# Nanobody variants against a winged helix-turn-helix protein

Our target was a winged helix-turn-helix domain-containing protein from Pseudomonadota.

Target sequence: MTKPGALFLTEAQIAARIGIEVDAFKIALPALTKTGFPQPDPLFAGRRYWPACQAFLDRRYGLTSSSPSAIPALDEEEPWKRTRSA

Starting nanobody, numbered sequentially along its chain: EVQLVESGGGVVQPGGSLRLSCAASGSTISNMILYWYRQAAGIERELIATISSKRLWYYVDSVKGRFTISRDNSENTMYLQMNSLRAEDTGLYYCAAEEYNDDYDYLYWGQGTLVTVSS

All structures and effects on binding here came from computational prediction, not laboratory measurement.

## CDR3 and the target's N-terminal region

We began with D102Y in the binder's CDR3, where the aspartate made backbone hydrogen bonds with target T10 and Q13. The mutation was predicted to improve binding, and this variant became the incumbent, our best design so far. The tyrosine kept those bonds, rested against target M1, A12 and Q13, and hydrogen-bonded to T2. Its ring probably covered surface that the short aspartate could not reach.

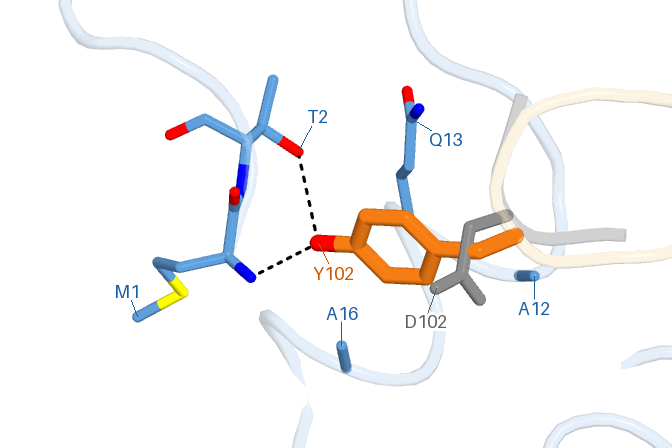
D102Y near target M1, T2, A12 and Q13, with the old side chain gray, the new one orange and target residues blue. The close-ups each come from a single predicted structure, whose polar contacts are dashed; some don't hold up in repeat predictions, and the text doesn't count them.

## CDR2 and its neighbors along the target helix

Next came Y58K, at a CDR2 tyrosine that lay against target P30. In the prediction, this variant fell far short of the incumbent. It could not be placed reliably on the target, perhaps because a flexible, charged lysine replaced a flat face suited to proline.

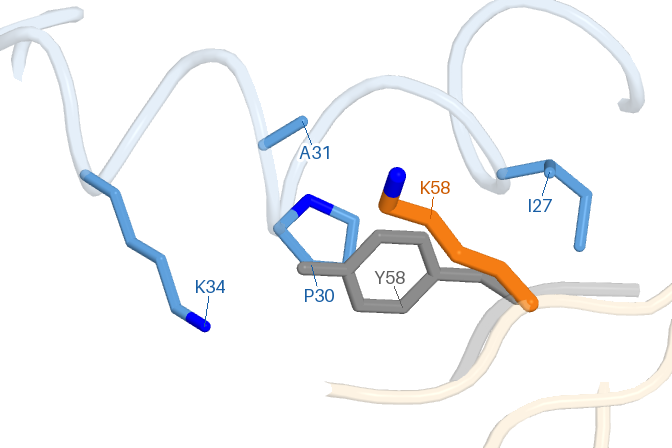
Y58K overlaid on the earlier pose, beside target I27, P30 and A31.

L56M and D105L came together. Binder L56 touched target D23 and I27, while D105, in CDR3, formed a salt bridge with target K26 and a hydrogen bond to the backbone of E11, close to that residue's like charge. The pair made for a much worse predicted binder, with no dependable pose. Losing the polar contacts may have outweighed any relief from repulsion, although the methionine could also have contributed.

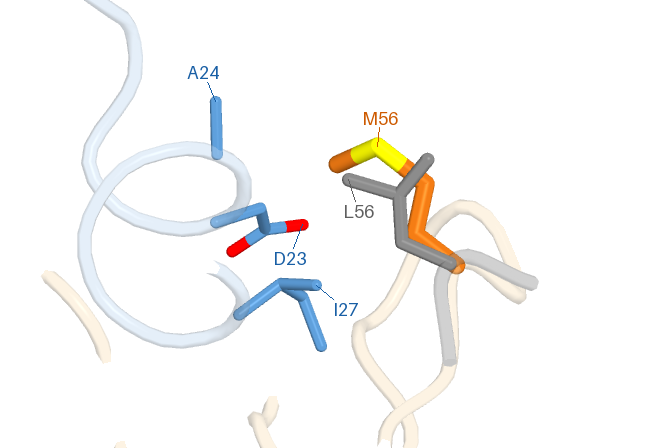
L56M beside target D23, A24 and I27.

S53G removed a binder serine that hydrogen-bonded to target D23. This was expected to impair binding, so the incumbent stayed. Glycine made no lasting contact, and binder D103 lost a hydrogen bond to target Q13. Extra packing by binder E98 and D105 apparently did not compensate.

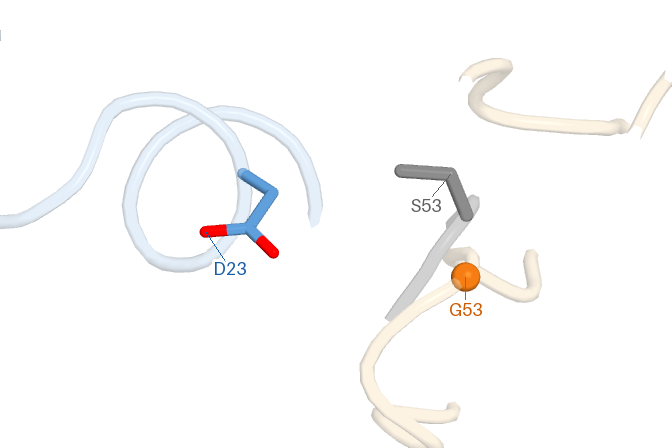
S53G next to target D23.

Y58L returned us to the binder tyrosine resting on target P30. The nanobody carrying it greatly underperformed the incumbent in modelled binding. No trustworthy arrangement emerged. With lysine and leucine both faring poorly, the position seemed to need the shape or reach of tyrosine, beyond mere hydrophobicity.

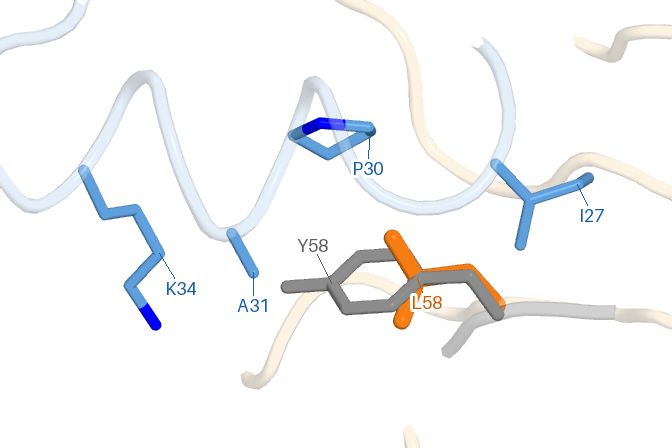
Y58L near target I27, P30 and A31.

M32Y and W57T changed a CDR1 methionine with no stable target contact and a CDR2 tryptophan that only grazed target I27. Together they gave a far poorer computed binder. Its placement was uncertain, and the sparse original contacts did not explain the loss.

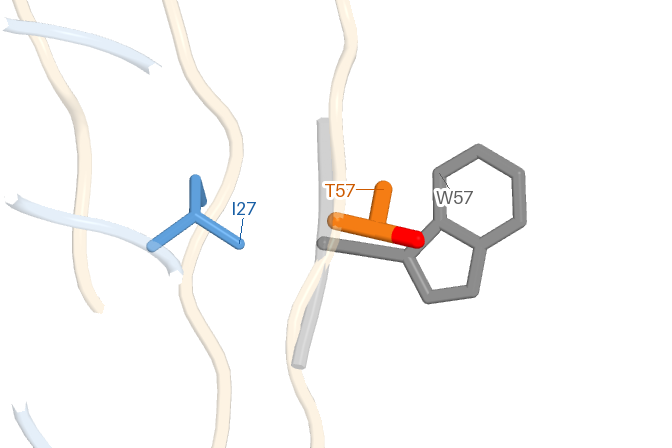
W57T alongside target I27.

T50P and N101D altered a CDR2 threonine that leaned on target I27 and a CDR3 asparagine that brushed target T10 and A12. Predicted binding weakened, and neither mutation was kept. Both new residues preserved those contacts, but binder Y58 traded its packing on target P30 for a hydrogen bond to the I27 backbone, and binder Y102 lost target A12. Proline might have distorted the CDR2 backbone, though its effect was not isolated.

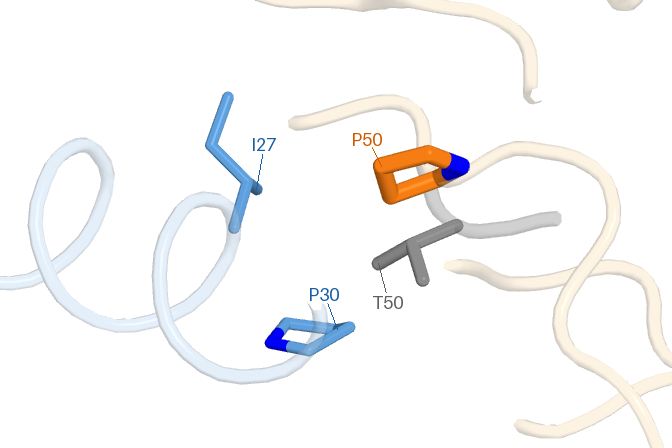
T50P near target I27 and P30.

We then had L56F with Y100N. Binder L56 contacted target D23 and I27, while Y100 in CDR3 lay across target V22 and K26 and hydrogen-bonded to D23. This variant trailed the incumbent by a wide margin in predicted binding. With no reliable complex to inspect, we could only suspect the lost ring at 100, the added bulk at 56, or both.

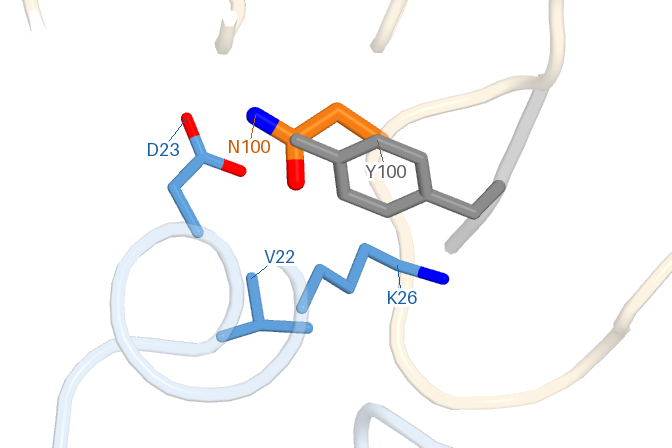
Y100N overlaid on the earlier pose, with target V22, D23 and K26.

## The acidic stretch of CDR3, and CDR2 position 56

D103E and D105E each lengthened an acidic binder side chain. D103 had a hydrogen bond to target Q13 and a backbone hydrogen bond with R47. D105 paired with target K26 and bonded to the backbone of E11. The combination made for a better predicted binder and joined D102Y in the incumbent.

Binder E103 kept only the bond with target R47. E105 gave up the salt bridge but settled against target T10 and E11, retaining the backbone bond despite the nearby like charge. The longer reach may have improved the fit, but we could not credit either mutation alone.

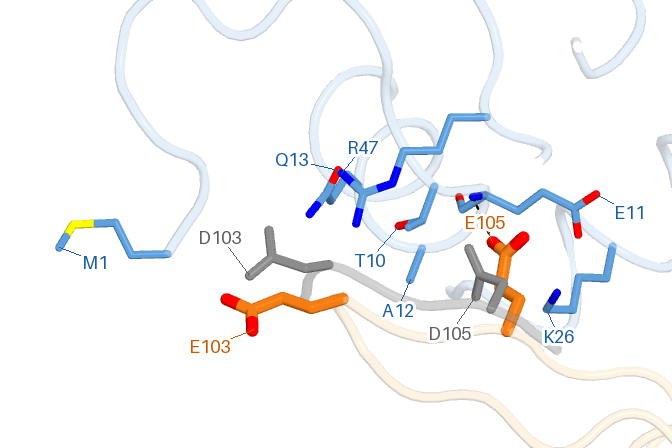
D103E and D105E among target T10, E11, Q13, K26 and R47.

L56Y and E103S replaced the binder leucine lying on target D23, A24 and I27, and the glutamate with the backbone bond to target R47. They were computed to impair binding and were set aside. Yet the serine kept that bond, and the tyrosine kept the leucine's contacts while adding packing and a hydrogen bond with target E21. The contacts did not account for the decline.

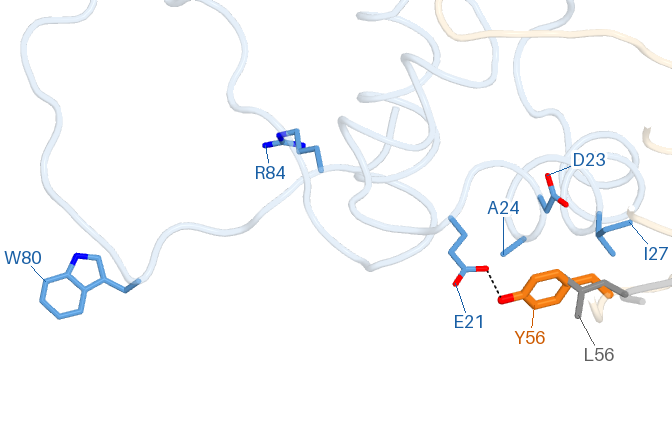
L56Y beside target E21, D23, A24 and I27.

L56Y appeared again, now with Y100I, changing the same leucine and the binder tyrosine that met target V22, D23 and K26. This nanobody fell well behind the incumbent, with a large drop in predicted binding. Y56 again bonded to target E21, but I100 reached only target V22. The steeper fall than in the previous variant suggested that the ring at 100 mattered, perhaps for covering the hydrocarbon stem of target K26.

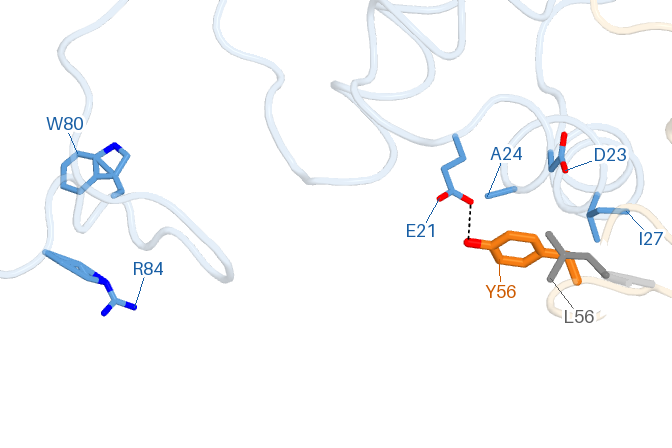
L56Y with target E21, D23, A24 and I27 around it.

E103D and E105P changed the binder glutamates that engaged target R47 and the T10 and E11 pair, respectively. The result was a much worse modelled binder, lacking a credible pose. Aspartate had served at 103 before, so suspicion fell on proline, which restricts the backbone and has no amide hydrogen to donate.

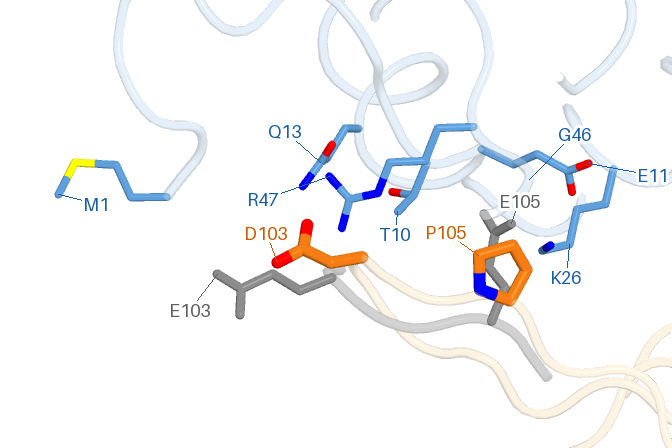
E103D and E105P overlaid on the earlier pose, near target T10, E11 and R47.

## Around target K26 and I27

I33H and W57K changed a CDR1 isoleucine that touched target K26 and the CDR2 tryptophan that skimmed target I27. They were predicted to strengthen binding, and both entered the incumbent.

The pose shifted. Binder H33 lay against both target K26 and I27, while K57 remained peripheral. Binder K54 gained packing on target D23, whereas T50 lost contact with target I27 and Y100 lost its hydrogen bond to target D23. The flat histidine may have seated the helix better, but either mutation could have driven the gain.

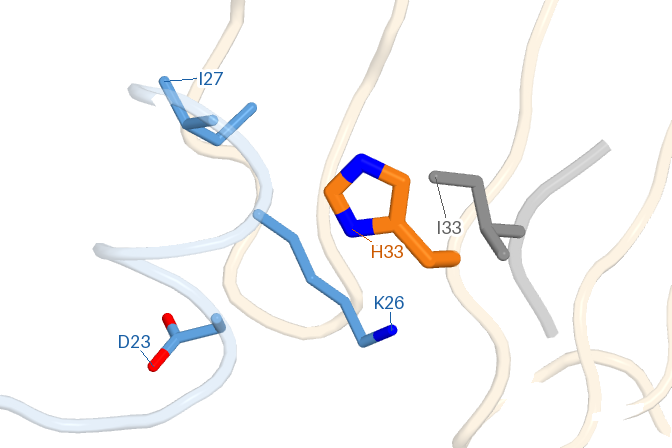
I33H beside target D23, K26 and I27.

S52K and E105L replaced a CDR2 serine tucked against target I27 and the CDR3 glutamate on target T10 and E11. Carrying both, the nanobody did far worse than the incumbent in computed binding. Its position on the target was unresolved. Lysine may have crowded the helix, and leucine may have suited the polar surroundings of 105 poorly.

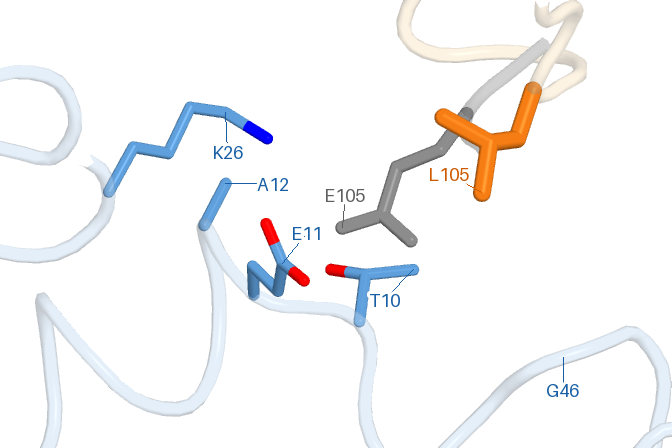
E105L overlaid on the earlier pose, near target T10, E11 and K26.

S52R changed only that serine beside target I27. It made for a far weaker predicted binder, again without a convincing placement. This suggested that position 52 had little room for a long, positively charged side chain, particularly near target K26.

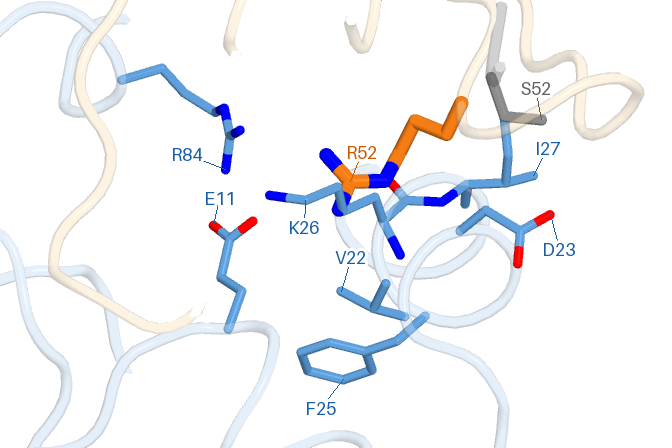
S52R overlaid on the earlier pose, among target D23, K26 and I27.

## The CDR2 and CDR3 tips

K54R and Y102H altered a binder lysine salt-bridged to target E21 and D23, and the tyrosine engaging target M1, T2, T10, A12 and Q13. The pair was expected to impair binding severely, so the incumbent stood. No clear binding mode emerged. Histidine's smaller ring may have covered too little, or arginine may have kept the charge while spoiling the geometry.

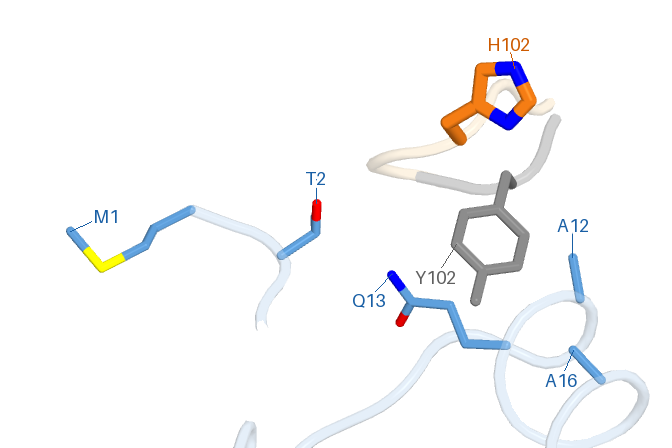
Y102H near target M1, T2, A12 and Q13.

N101I and Y102D replaced a binder asparagine in glancing contact with target A12 and that same tyrosine on the target's N-terminal region. This variant lagged far behind the incumbent in predicted binding and could not be positioned with confidence. Undoing the earlier gain at 102 probably contributed, though the isoleucine's share was unknown.

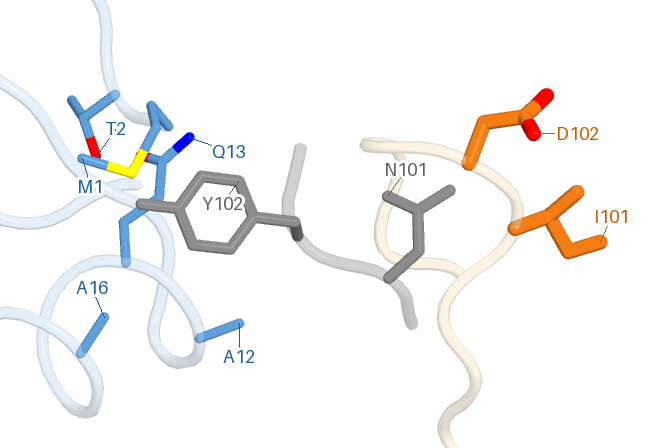
N101I and Y102D overlaid on the earlier pose, near target M1, T2, A12 and Q13.

## The whole interface

The best design overall carried I33H, W57K, D102Y, D103E and D105E. It was predicted to bind far better than the starting nanobody, and its interface was modelled with confidence.

Final sequence: EVQLVESGGGVVQPGGSLRLSCAASGSTISNMHLYWYRQAAGIERELIATISSKRLKYYVDSVKGRFTISRDNSENTMYLQMNSLRAEDTGLYYCAAEEYNYEYEYLYWGQGTLVTVSS

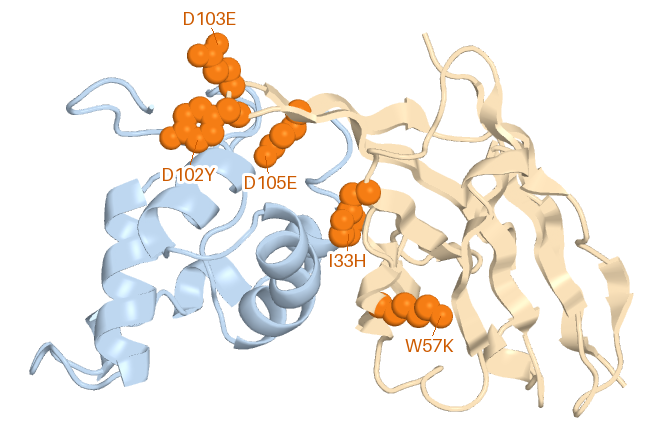
The final complex, with the target pale blue, the binder pale orange and side chains that differ from the start as orange spheres.

So what did this target want? The predictions favored binder tyrosines at 102, against the target's N-terminal region, and at 58, against target I27, P30 and A31. Single mutations supported both. Paired mutations also pointed to tyrosine at 100, over target V22 and K26. Around target I27, the preferred binder had a small serine at 52, leucine at 56 and histidine at 33. Serine also did better than glycine at 53, although it was not among the final contacts.

Charge complemented that packing, with binder K54 paired to target E21 and D23, binder D61 to target K34, and binder E98 to target K26, though D61 and E98 were never varied. Glutamates at binder 103 and 105 were favored together, even with target E11 nearby.

The predictions argued against long, basic residues at binder 52 and against giving up the interface tyrosines. Less certainly, because these came in pairs, they disfavored proline at 50, arginine at 54, methionine or aromatic rings at 56, and leucine or proline at 105.